The target is a DUF559 domain-containing protein from Piscirickettsia.

Target sequence: MPSRVSAGERAFKLHCRLEKITLPEQEYRFHKTRKWRFDFAWPDLKIAVEVEGGAYSQGRHTRGKGFEADCEKYNTATESGWRVFRYSTQQVSQYIAIRQLKRVLEKYHVDD

Starting nanobody, numbered sequentially along its chain: EVQLLESGGGLVQPGGSLRLSCAASGRIFSNYEMAWFRQAPGKERELVSEIDSKGNTFYADSVKGRFTISRDNSKNTLYLQMNSLKPEDTAVYYCNAALTSSRINANYWGQGTLVTVSS

All structures and effects described here are computational predictions of the binding interface, not measurements.

## Mutant 1

The nanobody receives E to D at position 50, F to Y at 58, S to P at 101 and N to D at 107. Predicted binding drops sharply, so the starting design remains the reference, the best design so far.

In the reference, binder E50 forms salt bridges with target R10, K13 and R17, and binder N107 hydrogen-bonds to the target's R17 backbone. Aspartate shortens the first side chain and removes the second's hydrogen-bond donor. Either could matter, but the mutant cannot be placed reliably on the target.

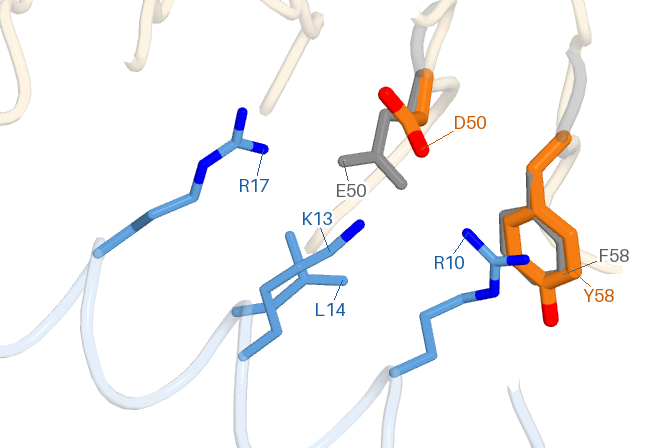
E to D at 50 and F to Y at 58 overlaid on the reference pose (old side chains gray, new orange), with target R10, K13, L14 and R17 in blue. In every panel, a dashed line is a polar contact in that particular model; the description keeps to bonds found in a majority of the models.

## Mutant 2

With F to Y at position 58, T to I at 100 and S to Y at 102, predicted recognition of the target is far poorer.

Binder F58 originally rests against target R10, and binder T100 against target L23, P24 and E25. All the replacements add bulk, but without a dependable model of the complex, crowding is only a guess.

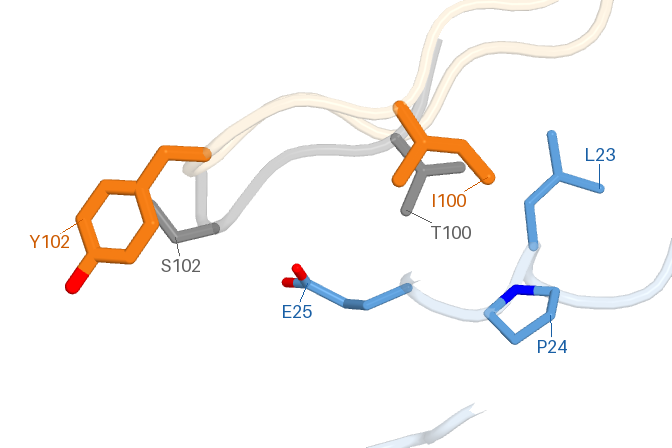
T to I at 100 and S to Y at 102, with target L23, P24 and E25.

## Mutant 3

Combining F to E at position 58, N to W at 96, S to K at 101 and A to V at 106 is computed to be strongly unfavorable for binding.

No convincing complex emerges. The small amide of binder N96 hydrogen-bonds to target R17 in the reference, and a bulky indole may not fit there.

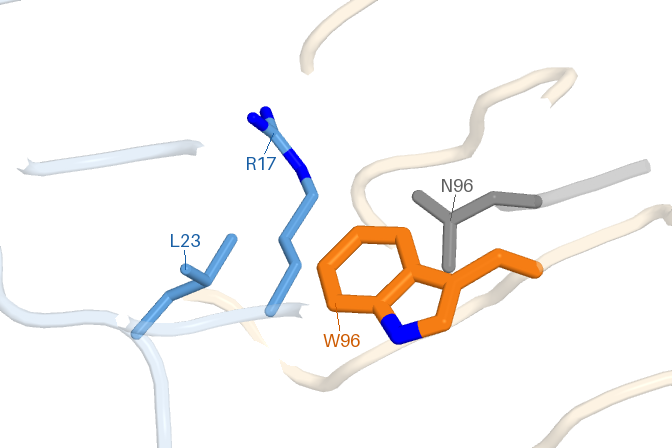
N to W at 96, with target R17 and L23.

## Mutant 4

The replacements N to S at position 56, F to N at 58, T to V at 100 and N to G at 105 are predicted to roughly preserve affinity. They are not kept.

The nanobody shifts. Its position 58 leaves target R10, and position 105 loses its hold on target T22 and L23. Meanwhile, binder E33 settles against target L23, and binder A35 and F37 against target R17, perhaps offsetting the losses.

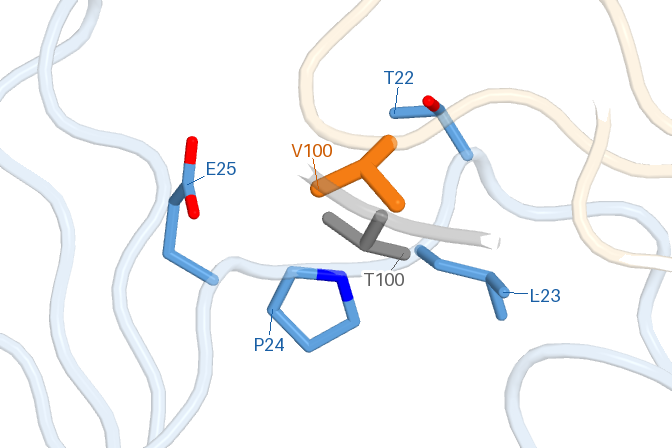
T to V at 100, with target T22 through E25.

## Mutant 5

Carrying E to K at position 50, S to R at 102 and N to A at 107, this mutant underperforms the reference in predicted binding.

It docks differently, with binder R102 forming a salt bridge to target D44, but binder K50 and A107 make no lasting contact. Reversing the charge that faced target R10, K13 and R17 plausibly turns attraction into repulsion.

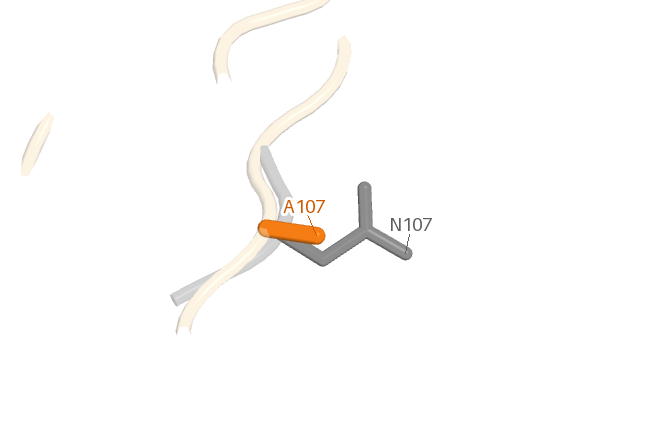
N to A at 107, with the old binder overlaid on the new pose and no target residue near enough to draw.

## Mutant 6

For M to A at position 34, S to V at 102 and N to R at 105, the computed change in binding is a large decrease.

Binder N105 normally lies against target T22 and hydrogen-bonds to the target's L23 backbone. Arginine may be too long for that role, and shrinking binder M34 could disturb the fold, but the mutant's placement is uncertain.

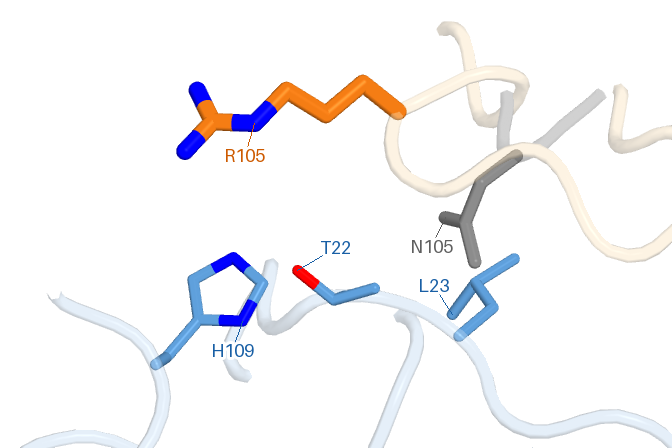
N to R at 105 overlaid on the reference pose, with target T22, L23 and H109.

## Mutant 7

With F to D at position 58, T to I at 100 and A to G at 106, modelled recognition is better. This mutant becomes the reference.

Binder D58 makes no stable contact, I100 lies against target L23 and E25, and binder G106 grazes target T22. The nanobody shifts, trading contacts elsewhere as mutant 4 does, so that trade alone does not explain the gain. Glycine may help the CDR3 loop settle. Isoleucine at 100, also present in mutant 2, is evidently tolerated in this setting.

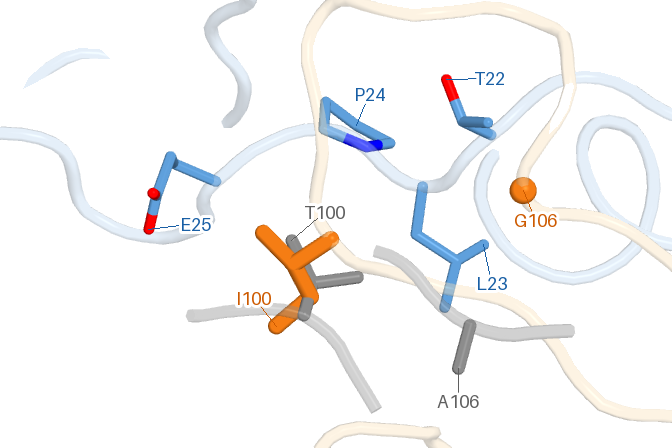
T to I at 100 and A to G at 106, with target T22 through E25.

## Mutant 8

Together, A to L at position 35, N to D at 105 and N to Q at 107 are highly unfavorable for predicted binding.

In the new reference, binder A35 touches target R17, binder N105 hydrogen-bonds to target D111, and binder N107 bonds to the backbone of target C16, R17 and I21. The mutant has no trustworthy pose. Longer side chains might crowd target R17, while aspartate could repel target D111.

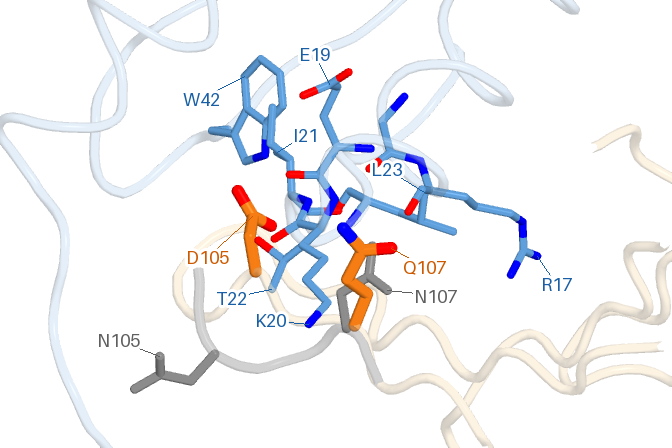
N to Q at 107 and N to D at 105 overlaid on the reference pose, with target residues including C16, R17 and I21.

## Mutant 9

The set S to N at position 101, S to P at 102, I to S at 104 and N to Y at 105 is predicted to reduce affinity greatly.

The reference pairs the backbone of binder S101 with that of target L23, while binder S102 meets target W42 and D44. Proline could distort this stretch, although the new contacts cannot be established.

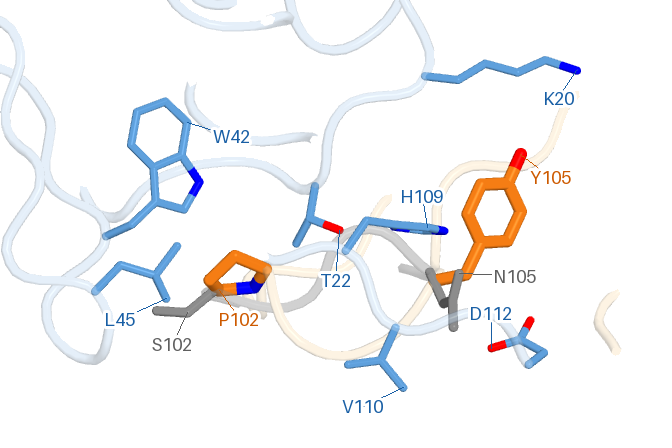
N to Y at 105 and S to P at 102, with target residues including T22, W42 and H109.

## Mutant 10

After A to W at position 98, S to T at 101 and R to Y at 103, expected binding falls far short of the reference.

Binder A98 sits against target L23, where tryptophan may lack room. The modelled complex is too uncertain to assign a cause.

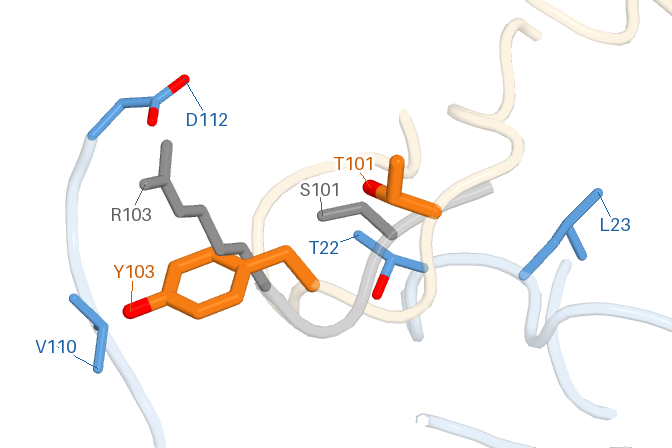
R to Y at 103 and S to T at 101 overlaid on the reference pose, with target T22, L23, V110 and D112.

## Mutant 11

For D to Y at position 52, I to V at 100 and S to G at 101, predicted binding increases. All three pass into the new reference.

Binder Y52 brushes target K13 and Q26, where aspartate had no steady partner. Binder V100 still meets target E25, and binder G101 retains the backbone pairing with target L23. Binder L99 and N105 gain contacts with target T22, although a few around target R17 and L18 disappear. Smaller side chains may let the loop fit more closely.

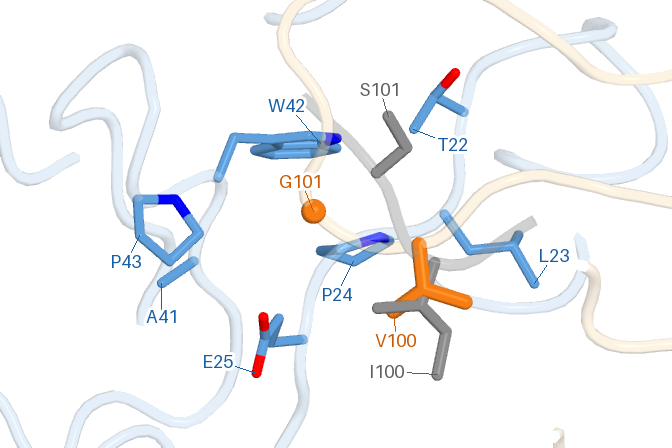
S to G at 101 and I to V at 100, with target residues including T22, L23 and E25.

## Mutant 12

With T to P at position 57, S to L at 102 and Y to T at 108, computed recognition is much poorer.

Binder Y108 hydrogen-bonds to target D112 in the reference, a reach threonine probably lacks. Leucine might also obstruct the bond from binder S102's backbone to target H109. No reliable pose is available to check either idea.

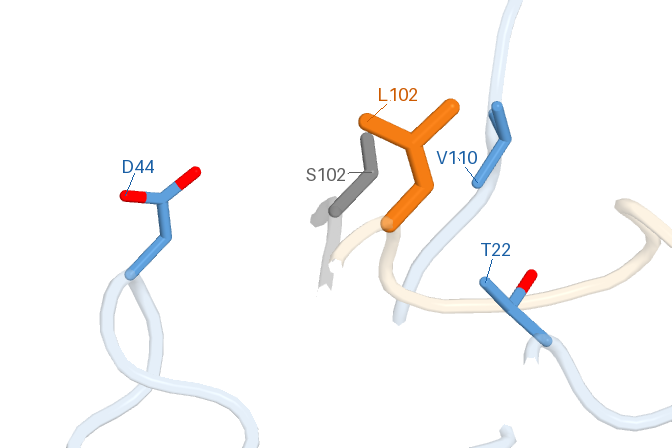
S to L at 102, with target T22, D44 and V110.

## Mutant 13

Introducing S to A at position 102, N to T at 105 and G to L at 106 is predicted to be very unfavorable for binding.

In the reference, binder N105 and the backbone of G106 hydrogen-bond to target T22. Branched side chains could disrupt this close approach, though where the mutant sits is unresolved.

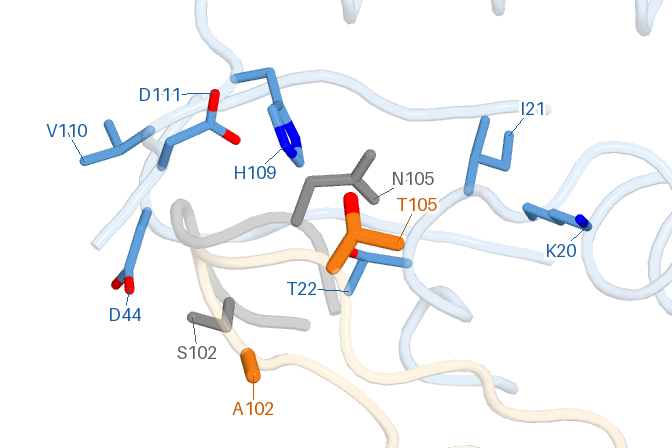
N to T at 105 and S to A at 102, with target residues including T22, H109 and V110.

## Mutant 14

The replacements D to Y at position 58, I to G at 104 and N to G at 105 are expected to lower affinity substantially.

Binder Y58 regains contact with target R10, but the glycines give up packing against target D112 and H109, and backbone pairing between binder position 105 and target V110 disappears. Mutant 4 accommodates glycine at 105, so any cost of it probably depends on the surrounding loop.

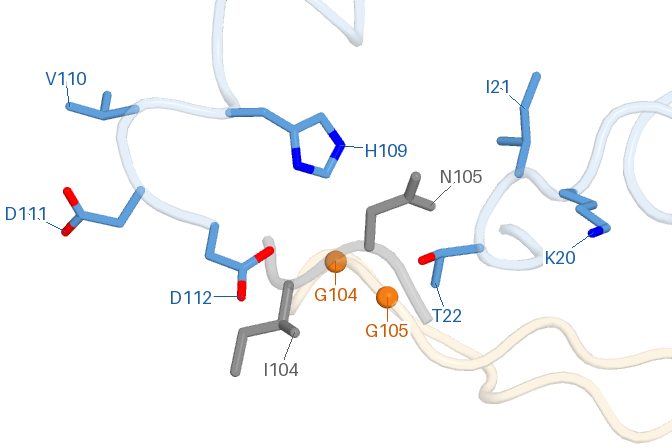
N to G at 105 and I to G at 104, with target residues including T22, H109 and D112.

## Mutant 15

With R to H at position 103, N to R at 105 and G to A at 106, modelled binding trails the reference.

Binder H103 stays beside target D44 and L45. Binder R105 gains a salt bridge to target D111, but positions 105 and 106 lose their hydrogen bonds to target T22. The new charge pair apparently cannot make up for the losses.

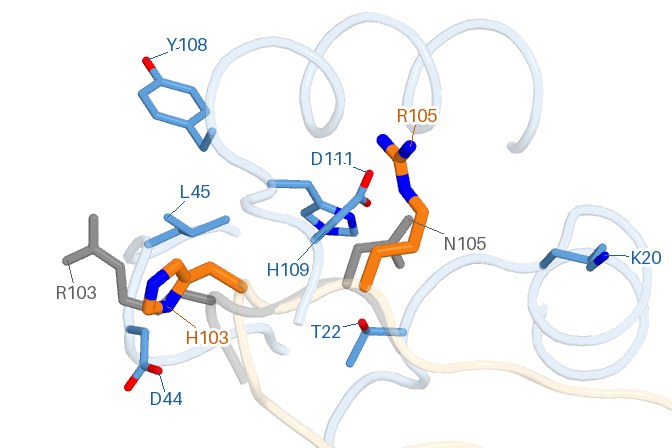
N to R at 105 and R to H at 103, with target residues including T22, D44, L45 and D111.

## Mutant 16

For I to T at position 28, N to R at 31, S to T at 53 and S to G at 102, computed binding increases, and all four are kept.

The first three positions have no persistent target contact before or after. Binder G102 keeps the backbone hydrogen bond to target H109, and binder Y108 gains packing against target D112. Glycine may ease the loop's turn, but these small contact changes do not clearly explain the gain.

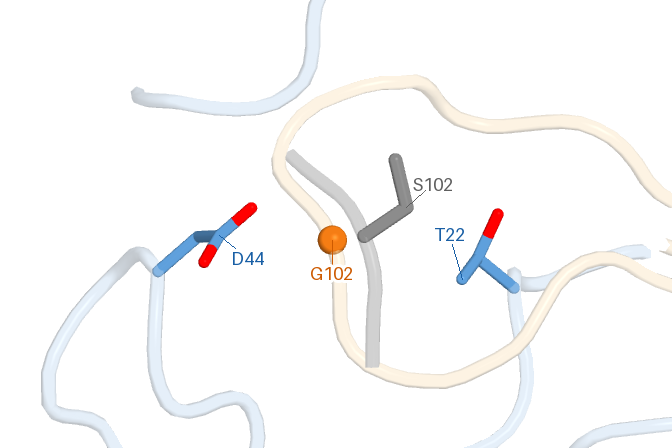
S to G at 102, with target T22 and D44.

## What this target wants

Mutant 16 is the best design overall, with predicted binding far better than the start. It carries T28, R31, Y52, T53, D58, V100, G101, G102 and G106.

Final sequence: EVQLLESGGGLVQPGGSLRLSCAASGRTFSRYEMAWFRQAPGKERELVSEIYTKGNTDYADSVKGRFTISRDNSKNTLYLQMNSLKPEDTAVYYCNAALVGGRINGNYWGQGTLVTVSS

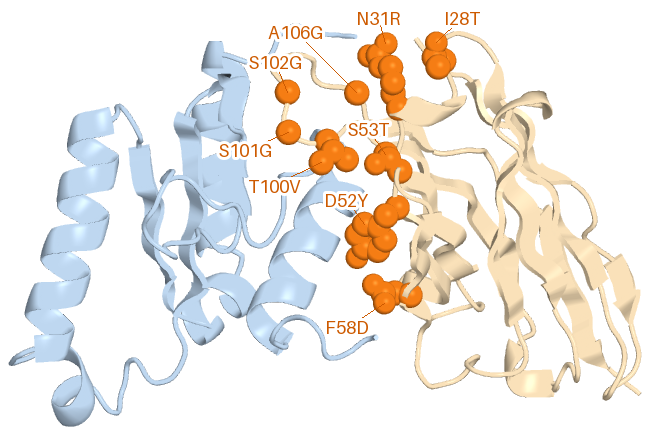
The final complex, with the target pale blue, the binder pale orange and side chains that differ from the start as orange spheres.

The predictions favor acidic side chains at binder positions 33 and 50, facing target K13 and R17. Binder Y52 and N96 add hydrogen bonds there, while the aromatic binder residues F37 and W109 cover target L14, R17 and L18.

They also favor a CDR3 that follows the target's backbone around T22, L23 and V110. In the binder, this means compact hydrophobic residues at 98 and 100, glycines at 101, 102 and 106, and hydrogen-bonding asparagines at 105 and 107. Binder R27, Y32, I104 and Y108 engage target D112.

Because every mutant combines replacements, advice on single positions is inferred. The patterns to avoid are a positive charge at binder position 50, bulky residues at 96, 98, 102 or 106, proline at 101 or 102, and loss of the asparagines at 105 and 107.